The target was D-alanine--poly(phosphoribitol) ligase subunit 2, a bacterial protein with this sequence: MKKMIVSILSEIRPEFDFDKETNFISGGFLDSFDLVSLVTSLDEQFGISIDGTDILPENFESIEAIENLLKKNGIQ

The starting design was a helical minibinder of 93 residues: SNIPKMVELLAEIKEAAENEPGDLRSLMEELADEADSVSDLEEAMLEAIEEGLISPSFAMLLTTVIKENPGDTKFDVEELDELFDKLEEKANQ

Modelled complex:
């Protein structure tokens, strides 16, 4: 799960290393257009449909936050 | 406004989100410029959903991005919030 998430983030913003980073949104590493790409890539990669009401900054601030969102959508 | 063109732009935005993330900003701006009102945006989004080009959740995401990036947009925030709620109802069907 983590390696795939890091790979997706690196395709969106290759200039940053997300492996140990936090505050992805609040720290300025991802903007709202990057979030569109991130959600779309997560949906496609994991075969899910993240609810639009779950697209909140706190759900995307770290690898752990994204992993928790994926688990909510049935991914182990 | 040109609803068929807006539907094409929505499909292009979905494709760009998957394949060409660098194009998203310009495509989103073009969509916003093409729409004369939130009602036009709603009509195009509902048509794109009906055609299977985007999902209701994707339309909700785009509506949120439009609201958070007001720039020179002509859209009323309260009308965008109403659109979001309508799309949420569609997603629950």
């Amino acid at each position: 799960m983590k390696k795939m998430i890091v790979s997706i983030l690196s395709e969106i913003r290759p200039e940053f290393d997300f492996d140990k980073e936090t505050n992805f949104i609040s720290g300025g590493f991802l903007d709202s257009f990057d979030l569109v790409s991130l959600v779309t890539s997560l949906d496609e990669q994991f075969g899910i449909s993240i609810d639009g009401t779950d697209i909140l900054p706190e759900n995307f601030e770290s690898i752990e936050a994204i992993e928790n969102l994926l688990k909510k959508n049935g991914i182990q | 406004s040109n609803i068929p063109k807006m539907v094409e732009l929505l499909a292009e935005i979905k494709e760009a989100a998957e394949n060409e993330p660098g194009d998203l900003r310009s495509l989103m701006e073009e969509l916003a410029d093409e729409a004369d009102s939130v009602s036009d945006l709603e009509e195009a989004m509902l048509e794109a959903i009906e055609e299977g080009l985007i999902s209701p959740s994707f339309a909700m995401l785009l509506t949120t991005v439009i609201k958070e990036n007001p720039g020179d947009t002509k859209f009323d925030v309260e009308e965008l919030d109403e659109l979001f709620d309508k799309l949420e109802e569609k997603a629950n069907q």

The site centred on a target helix bearing Ser32, Phe33, Val36, Val39 and Thr40, a largely nonpolar surface flanked by the acidic Asp31 and Glu44. Target Gly52, Thr53 and Ile55 formed an adjoining patch. The binder's first, second and fourth helices lay against the central helix, while its fourth and fifth covered the patch.

Each round made one or more substitutions in the parent, the best binder up to that point. All structures and binding effects described here were computed, and would need confirming by experiment.

## Round 1: Ala17

Tyrosine in place of Ala17 was predicted to leave the binder holding the target far less tightly. The alanine, in the first helix, had rested against target Thr40, whereas the variant could not be placed reliably on the target. A space suited to a methyl group probably could not accept an aromatic ring. The starting design remained the parent.

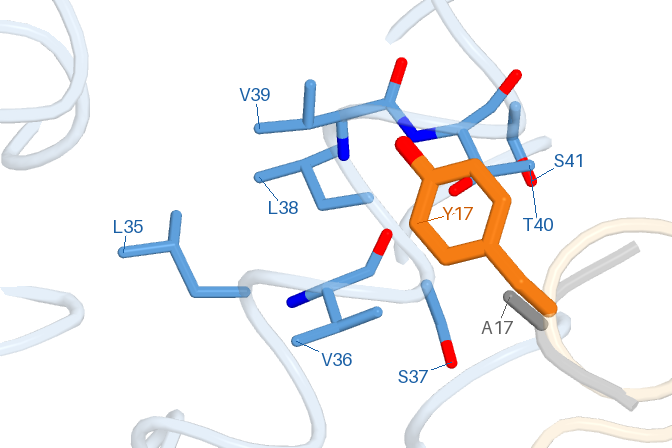
Tyrosine in place of Ala17, laid onto the parent's pose near target Val36 and Thr40, with the old side chain gray, the new one orange and target residues blue. Only one of the repeated predictions is pictured each time, with dashes for its possible hydrogen bonds; the text follows the consensus of the predictions, so the two can differ.

## Round 2: Ser57

The variant with leucine in place of Ser57 was set against the parent, and its predicted binding was inferior. The serine, in the fourth helix, had only grazed the target stretch from Ser49 to Gly52, and leucine yielded no dependable model of the complex. A larger, nonpolar side chain may have been ill suited to the polar groups of this loop. Serine was retained.

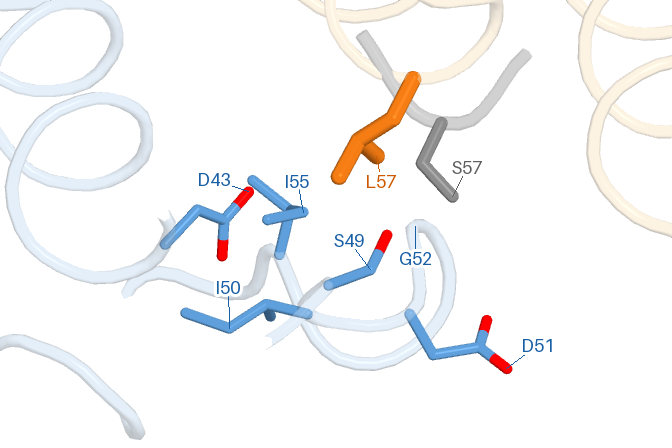
Leucine in place of Ser57, beside target Ser49, Ile50, Asp51 and Gly52.

## Round 3: Phe84

With histidine in place of Phe84, the modelled complex was about as tight as the parent's. Phenylalanine had reached from the fifth helix to target Thr53, while histidine made no consistent contact. That contact therefore seemed to contribute little in this parent. The substitution was not kept.

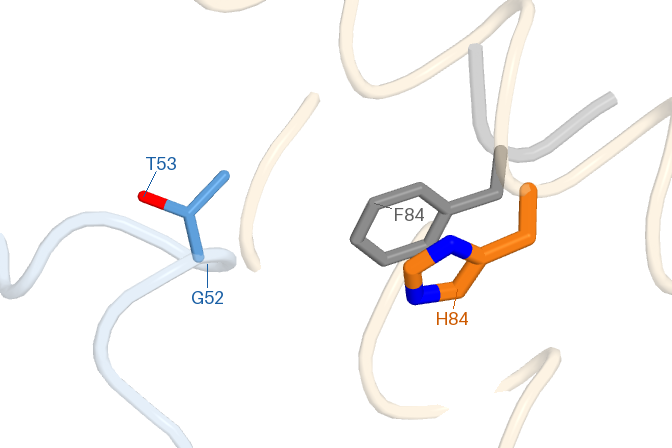
Histidine in place of Phe84, near target Gly52 and Thr53.

## Round 4: Ala17 and Pro21

Given glutamine in place of Ala17 and tyrosine in place of Pro21, the binder was expected to bind far less readily. In the parent, Ala17 met target Thr40 and Pro21, in the second helix, brushed target Ser37. The variant found no convincing position on the target. Crowding at position 17 was again plausible, although the tyrosine could also have been responsible. Both substitutions were dropped.

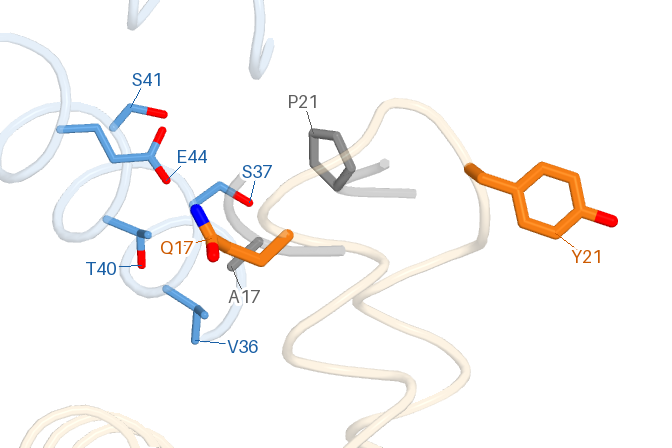
Glutamine in place of Ala17 and tyrosine in place of Pro21, with target Ser37, Thr40 and Glu44.

## Round 5: Glu68

In silico, leucine in place of Glu68 left affinity essentially unaltered. The glutamate, in the fourth helix, had scarcely reached target Ser32, whereas leucine lay against target Ser32 and Pro57. Binder Val65 also gained target Val36 and binder Phe84 gained target Gly52, but binder Glu18 lost target Thr40. The added packing brought no evident net benefit, and the parent stood.

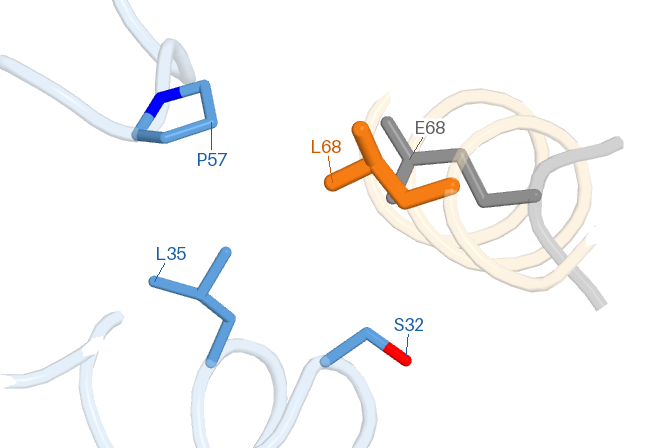
Leucine in place of Glu68, near target Ser32, Leu35 and Pro57.

## Round 6: Lys14 and Ser57

The computed effect of arginine in place of Lys14 and asparagine in place of Ser57 was to strengthen binding greatly. Where lysine had skimmed target Thr40, arginine formed a salt bridge from the first helix to target Glu44. Asparagine engaged the target stretch that serine had only grazed, hydrogen bonding to Ser49 and the backbone of Gly52 while resting against Asp51. Binder Glu18 shifted from target Thr40 to Glu44, and binder Phe84 gained target Gly52.

Arginine's broad guanidinium group pairs well with a carboxylate, and asparagine's amide can both donate and accept hydrogen bonds. Either could have helped, and their shares could not be separated. This variant became the parent.

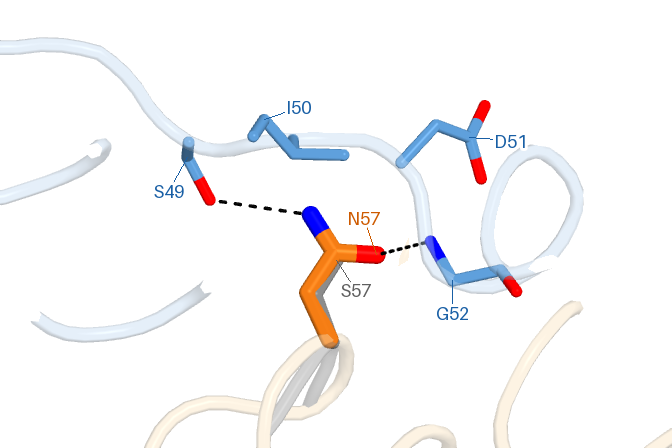
Asparagine in place of Ser57, beside target Ser49, Asp51 and Gly52.

## Round 7: Ala17 and Arg25

Histidine in place of Ala17, together with leucine in place of Arg25, was predicted to loosen binding severely. Ala17 had sat against target Thr40, while Arg25, in the second helix, had formed a salt bridge with target Asp31 and leaned on Phe33. No trustworthy complex emerged for the variant. Leucine could not supply the charge, and histidine may have been too large. Neither was kept.

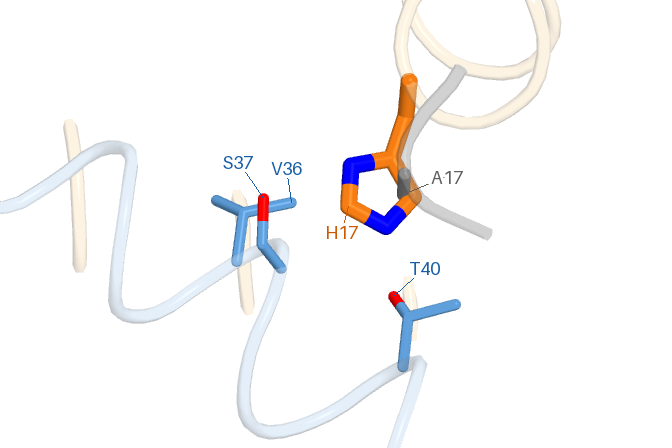
Histidine in place of Ala17, near target Val36, Ser37 and Thr40.

## Round 8: Ala17 and Glu68

Compared with the parent, the variant with isoleucine in place of Ala17 and histidine in place of Glu68 was far inferior in modelled binding. Isoleucine touched target Val36 as well as Thr40, while histidine, like glutamate, hardly met target Ser32. However, target Glu44 lost both its salt bridge with binder Arg14 and its contact with binder Glu18, and binder Arg25 came near the like charge of target Arg13. Extra bulk at position 17 may have nudged the binder out of alignment, though the histidine's part was not isolated. The parent was unchanged.

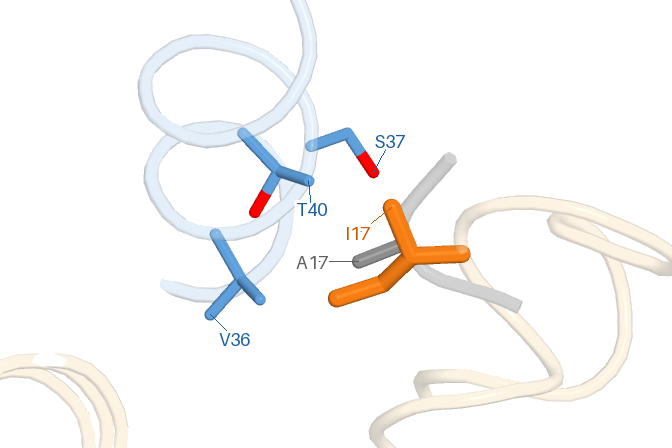
Isoleucine in place of Ala17, near target Val36, Ser37 and Thr40.

## Round 9: Leu24

The complex bearing valine in place of Leu24 was predicted to be tighter than the parent's. This second-helix position kept its contact with target Val36, and the gains appeared nearby: binder Arg14, Ala17 and Pro21 now met target Thr40, Val36 and Ile12, respectively. The shorter nonpolar side chain probably let the surrounding surface settle closer. Valine was carried forward.

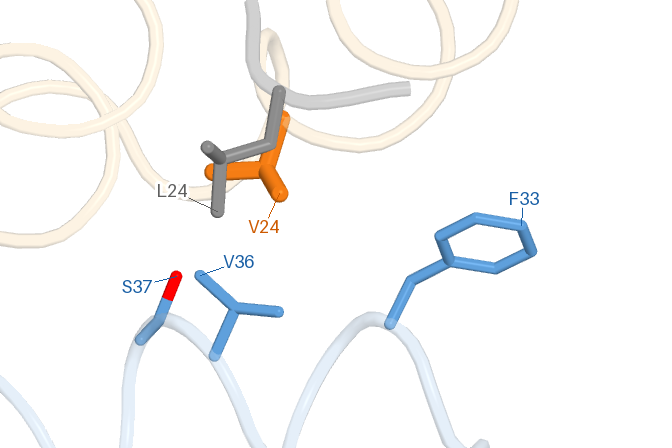
Valine in place of Leu24, with target Phe33, Val36 and Ser37.

## Round 10: Thr63 and Pro70

With isoleucine in place of Thr63 and tyrosine in place of Pro70, the binder was expected to bind more readily. Position 63 made no lasting contact before or after, and tyrosine only brushed target Phe33, which proline had not reached. The contacts thus did not explain the gain. An effect on the fourth helix, which held both positions, was possible. Both substitutions passed into the new parent.

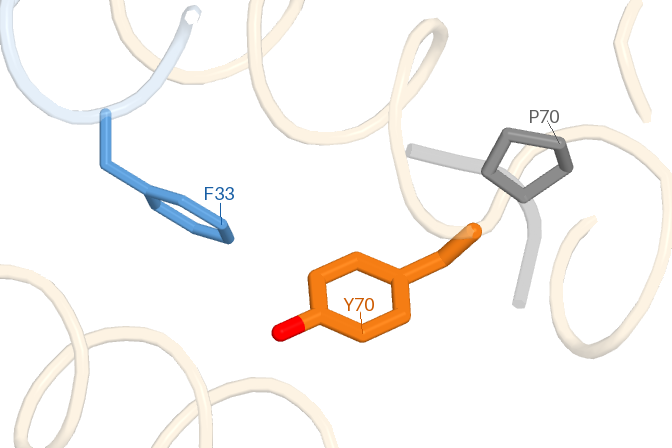
Tyrosine in place of Pro70, near target Phe33.

## Round 11: Asn69 and Thr73

Glutamate in place of both Asn69 and Thr73 left predicted binding about as tight as before. Glu69 preserved the asparagine's hydrogen bond to target Ser32 and its contact with Phe33, and added packing against Ser32. Binder Tyr70 also settled onto target Phe33, while position 73, in a loop, stayed clear of the interface. Either polar side chain appeared adequate at position 69, and the parent was retained.

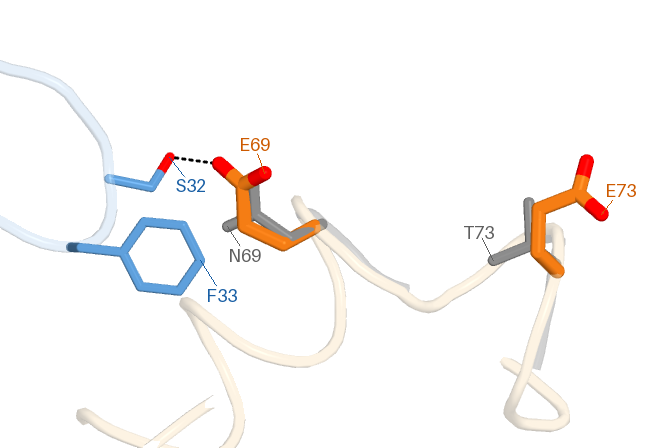
Glutamate in place of Asn69 and Thr73, with target Ser32 and Phe33.

## Round 12: Val65 and Asn69

The variant with tyrosine in place of Val65 and glutamine in place of Asn69 fell far below the parent in computed binding. Val65, in the fourth helix, had nestled among target Ser32, Phe33 and Val36, with Asn69 hydrogen bonding to Ser32 a turn away. The variant had no well-defined bound arrangement. Tyrosine may have overfilled the space, though the longer amide could also have interfered. The pair was discarded.

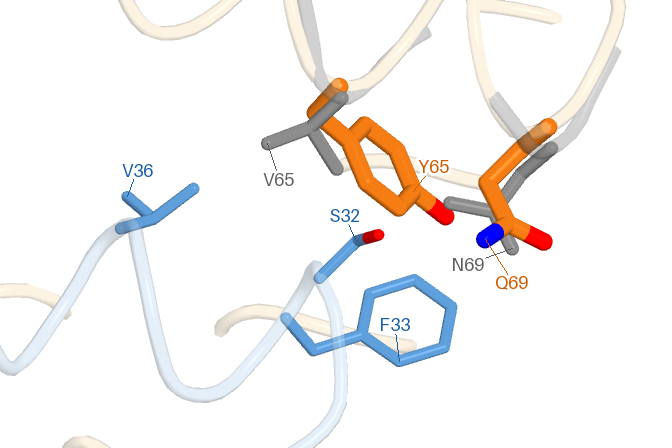
Tyrosine in place of Val65 and glutamine in place of Asn69, with target Ser32, Phe33 and Val36.

## Round 13: Val24

With aspartate in place of Val24, the modelled complex was looser than the parent's. Nonpolar contact with target Val36 gave way to a hydrogen bond with target Ser37. Binder Leu61, Glu68 and Tyr70 gained contacts with target Leu35, Ser32 and Phe33, respectively. These gains probably failed to repay the lost packing and the cost of drawing a carboxylate out of water. Valine stayed.

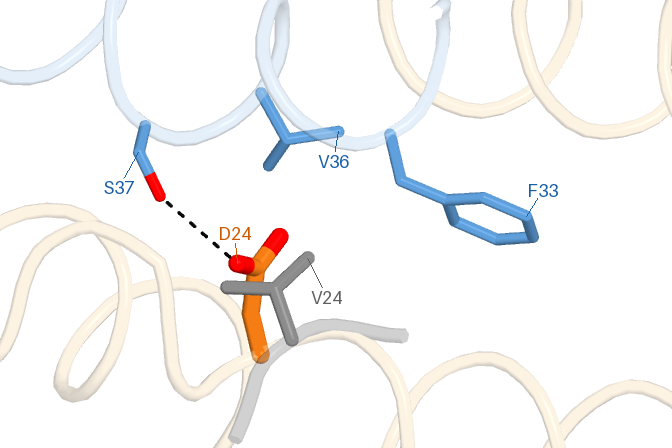
Aspartate in place of Val24, with target Phe33, Val36 and Ser37.

## Round 14: Val65 and Phe84

Carrying proline in place of Val65 and tyrosine in place of Phe84, the binder was expected to bind far less readily. Proline kept target Ser32 and Phe33 but lost Val36, while tyrosine lost target Thr53 and only skimmed Gly52. Binder Glu68 gained a hydrogen bond to target Ser32, but binder Val24 left target Val36, and binder Asn57 lost its hold on target Asp51 and the Gly52 backbone. Proline, which lacks a backbone amide hydrogen, may have distorted the fourth helix, although the tyrosine could have contributed. Neither was adopted.

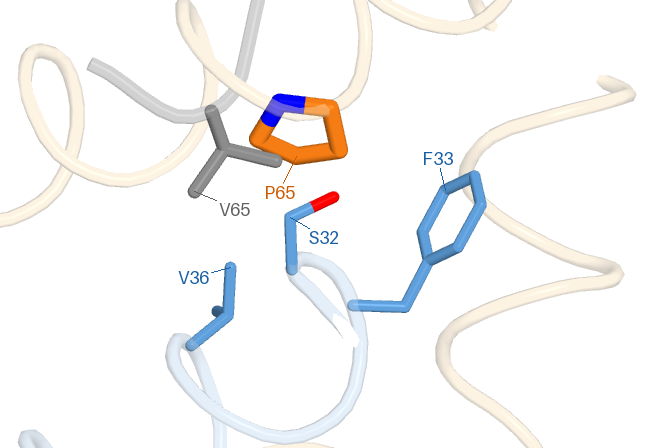
Proline in place of Val65, with target Ser32, Phe33 and Val36.

## Round 15: Glu18 and Asn57

In silico, histidine in place of Glu18 and arginine in place of Asn57 lowered affinity sharply. Histidine replaced a like-charge pairing with a hydrogen bond to target Glu44, a seemingly favorable exchange. Arginine, however, forfeited the asparagine's hydrogen bonds and only grazed target Ser49, Asp51 and Gly52. Binder Arg14, Met60 and Glu88 lost packing contacts, while Thr64, Glu68 and Tyr70 gained them. A poor fit of the long arginine against the loop was the likelier cause, but neither substitution was tested alone. The parent stood.

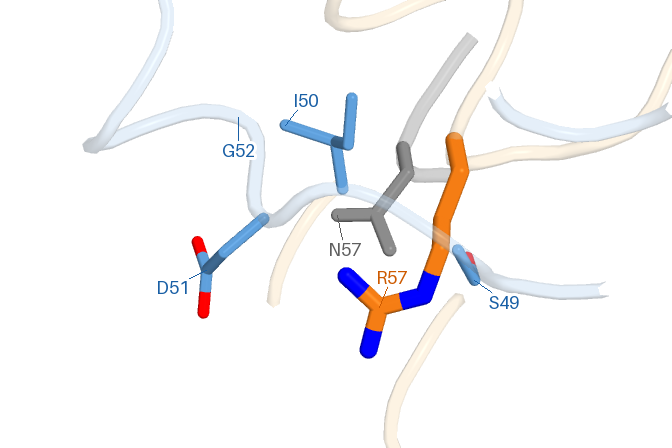
Arginine in place of Asn57, beside target Ser49, Asp51 and Gly52.

## Round 16: Val24 and Met28

The predicted effect of asparagine in place of Val24 and isoleucine in place of Met28 was to weaken binding. Asparagine kept contact with target Val36 and added a hydrogen bond to Ser37, while isoleucine lay against target Phe33 as methionine had. No lost contact accounted for the decline. A penalty for burying a polar group at position 24 would fit the aspartate result, though the altered shape at position 28 could also have mattered. Both were set aside.

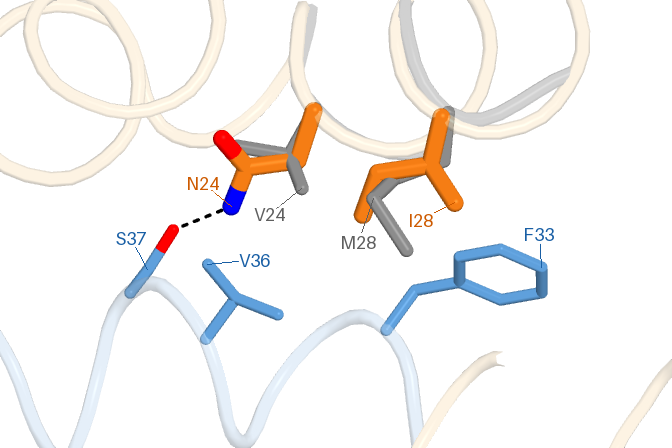
Asparagine in place of Val24 and isoleucine in place of Met28, with target Phe33, Val36 and Ser37.

## The resulting interface

The best design of the series was the variant from round 10: SNIPKMVELLAEIREAAENEPGDVRSLMEELADEADSVSDLEEAMLEAIEEGLISPNFAMLLITVIKENYGDTKFDVEELDELFDKLEEKANQ

It differed from the start in carrying Arg14, Val24, Asn57, Ile63 and Tyr70, and its predicted binding was far stronger, with a confidently modelled interface.

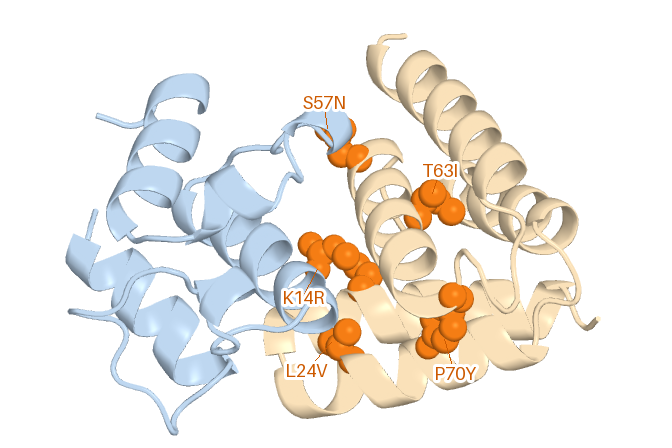
The whole final complex, with the target pale blue, the binder pale orange and side chains that differ from the start as orange spheres.

The predictions favored a closely fitted nonpolar centre. Binder Ala17, Val24, Phe58, Leu61, Leu62 and Val65 surrounded target Val36, and binder Met28 lay against target Phe33. Alanine fared best at position 17 and valine at positions 24 and 65, although the alternatives at 65 came only in paired substitutions. Binder Met60, Phe84 and Glu88 covered target Gly52 and Thr53, with histidine tolerated at 84 in the starting design.

Around this centre, the models favored matched polar partners: arginines at binder positions 14 and 25 for target Glu44 and Asp31, a short amide at 57 for target Ser49 and the Gly52 backbone, and a hydrogen-bonding side chain at 69 for target Ser32. Binder Ile63 and Tyr70 helped as a pair, for unclear reasons. The predictions went against variants with anything larger than alanine at 17, a polar side chain at 24, leucine or arginine at 57, or tyrosine or proline at 65.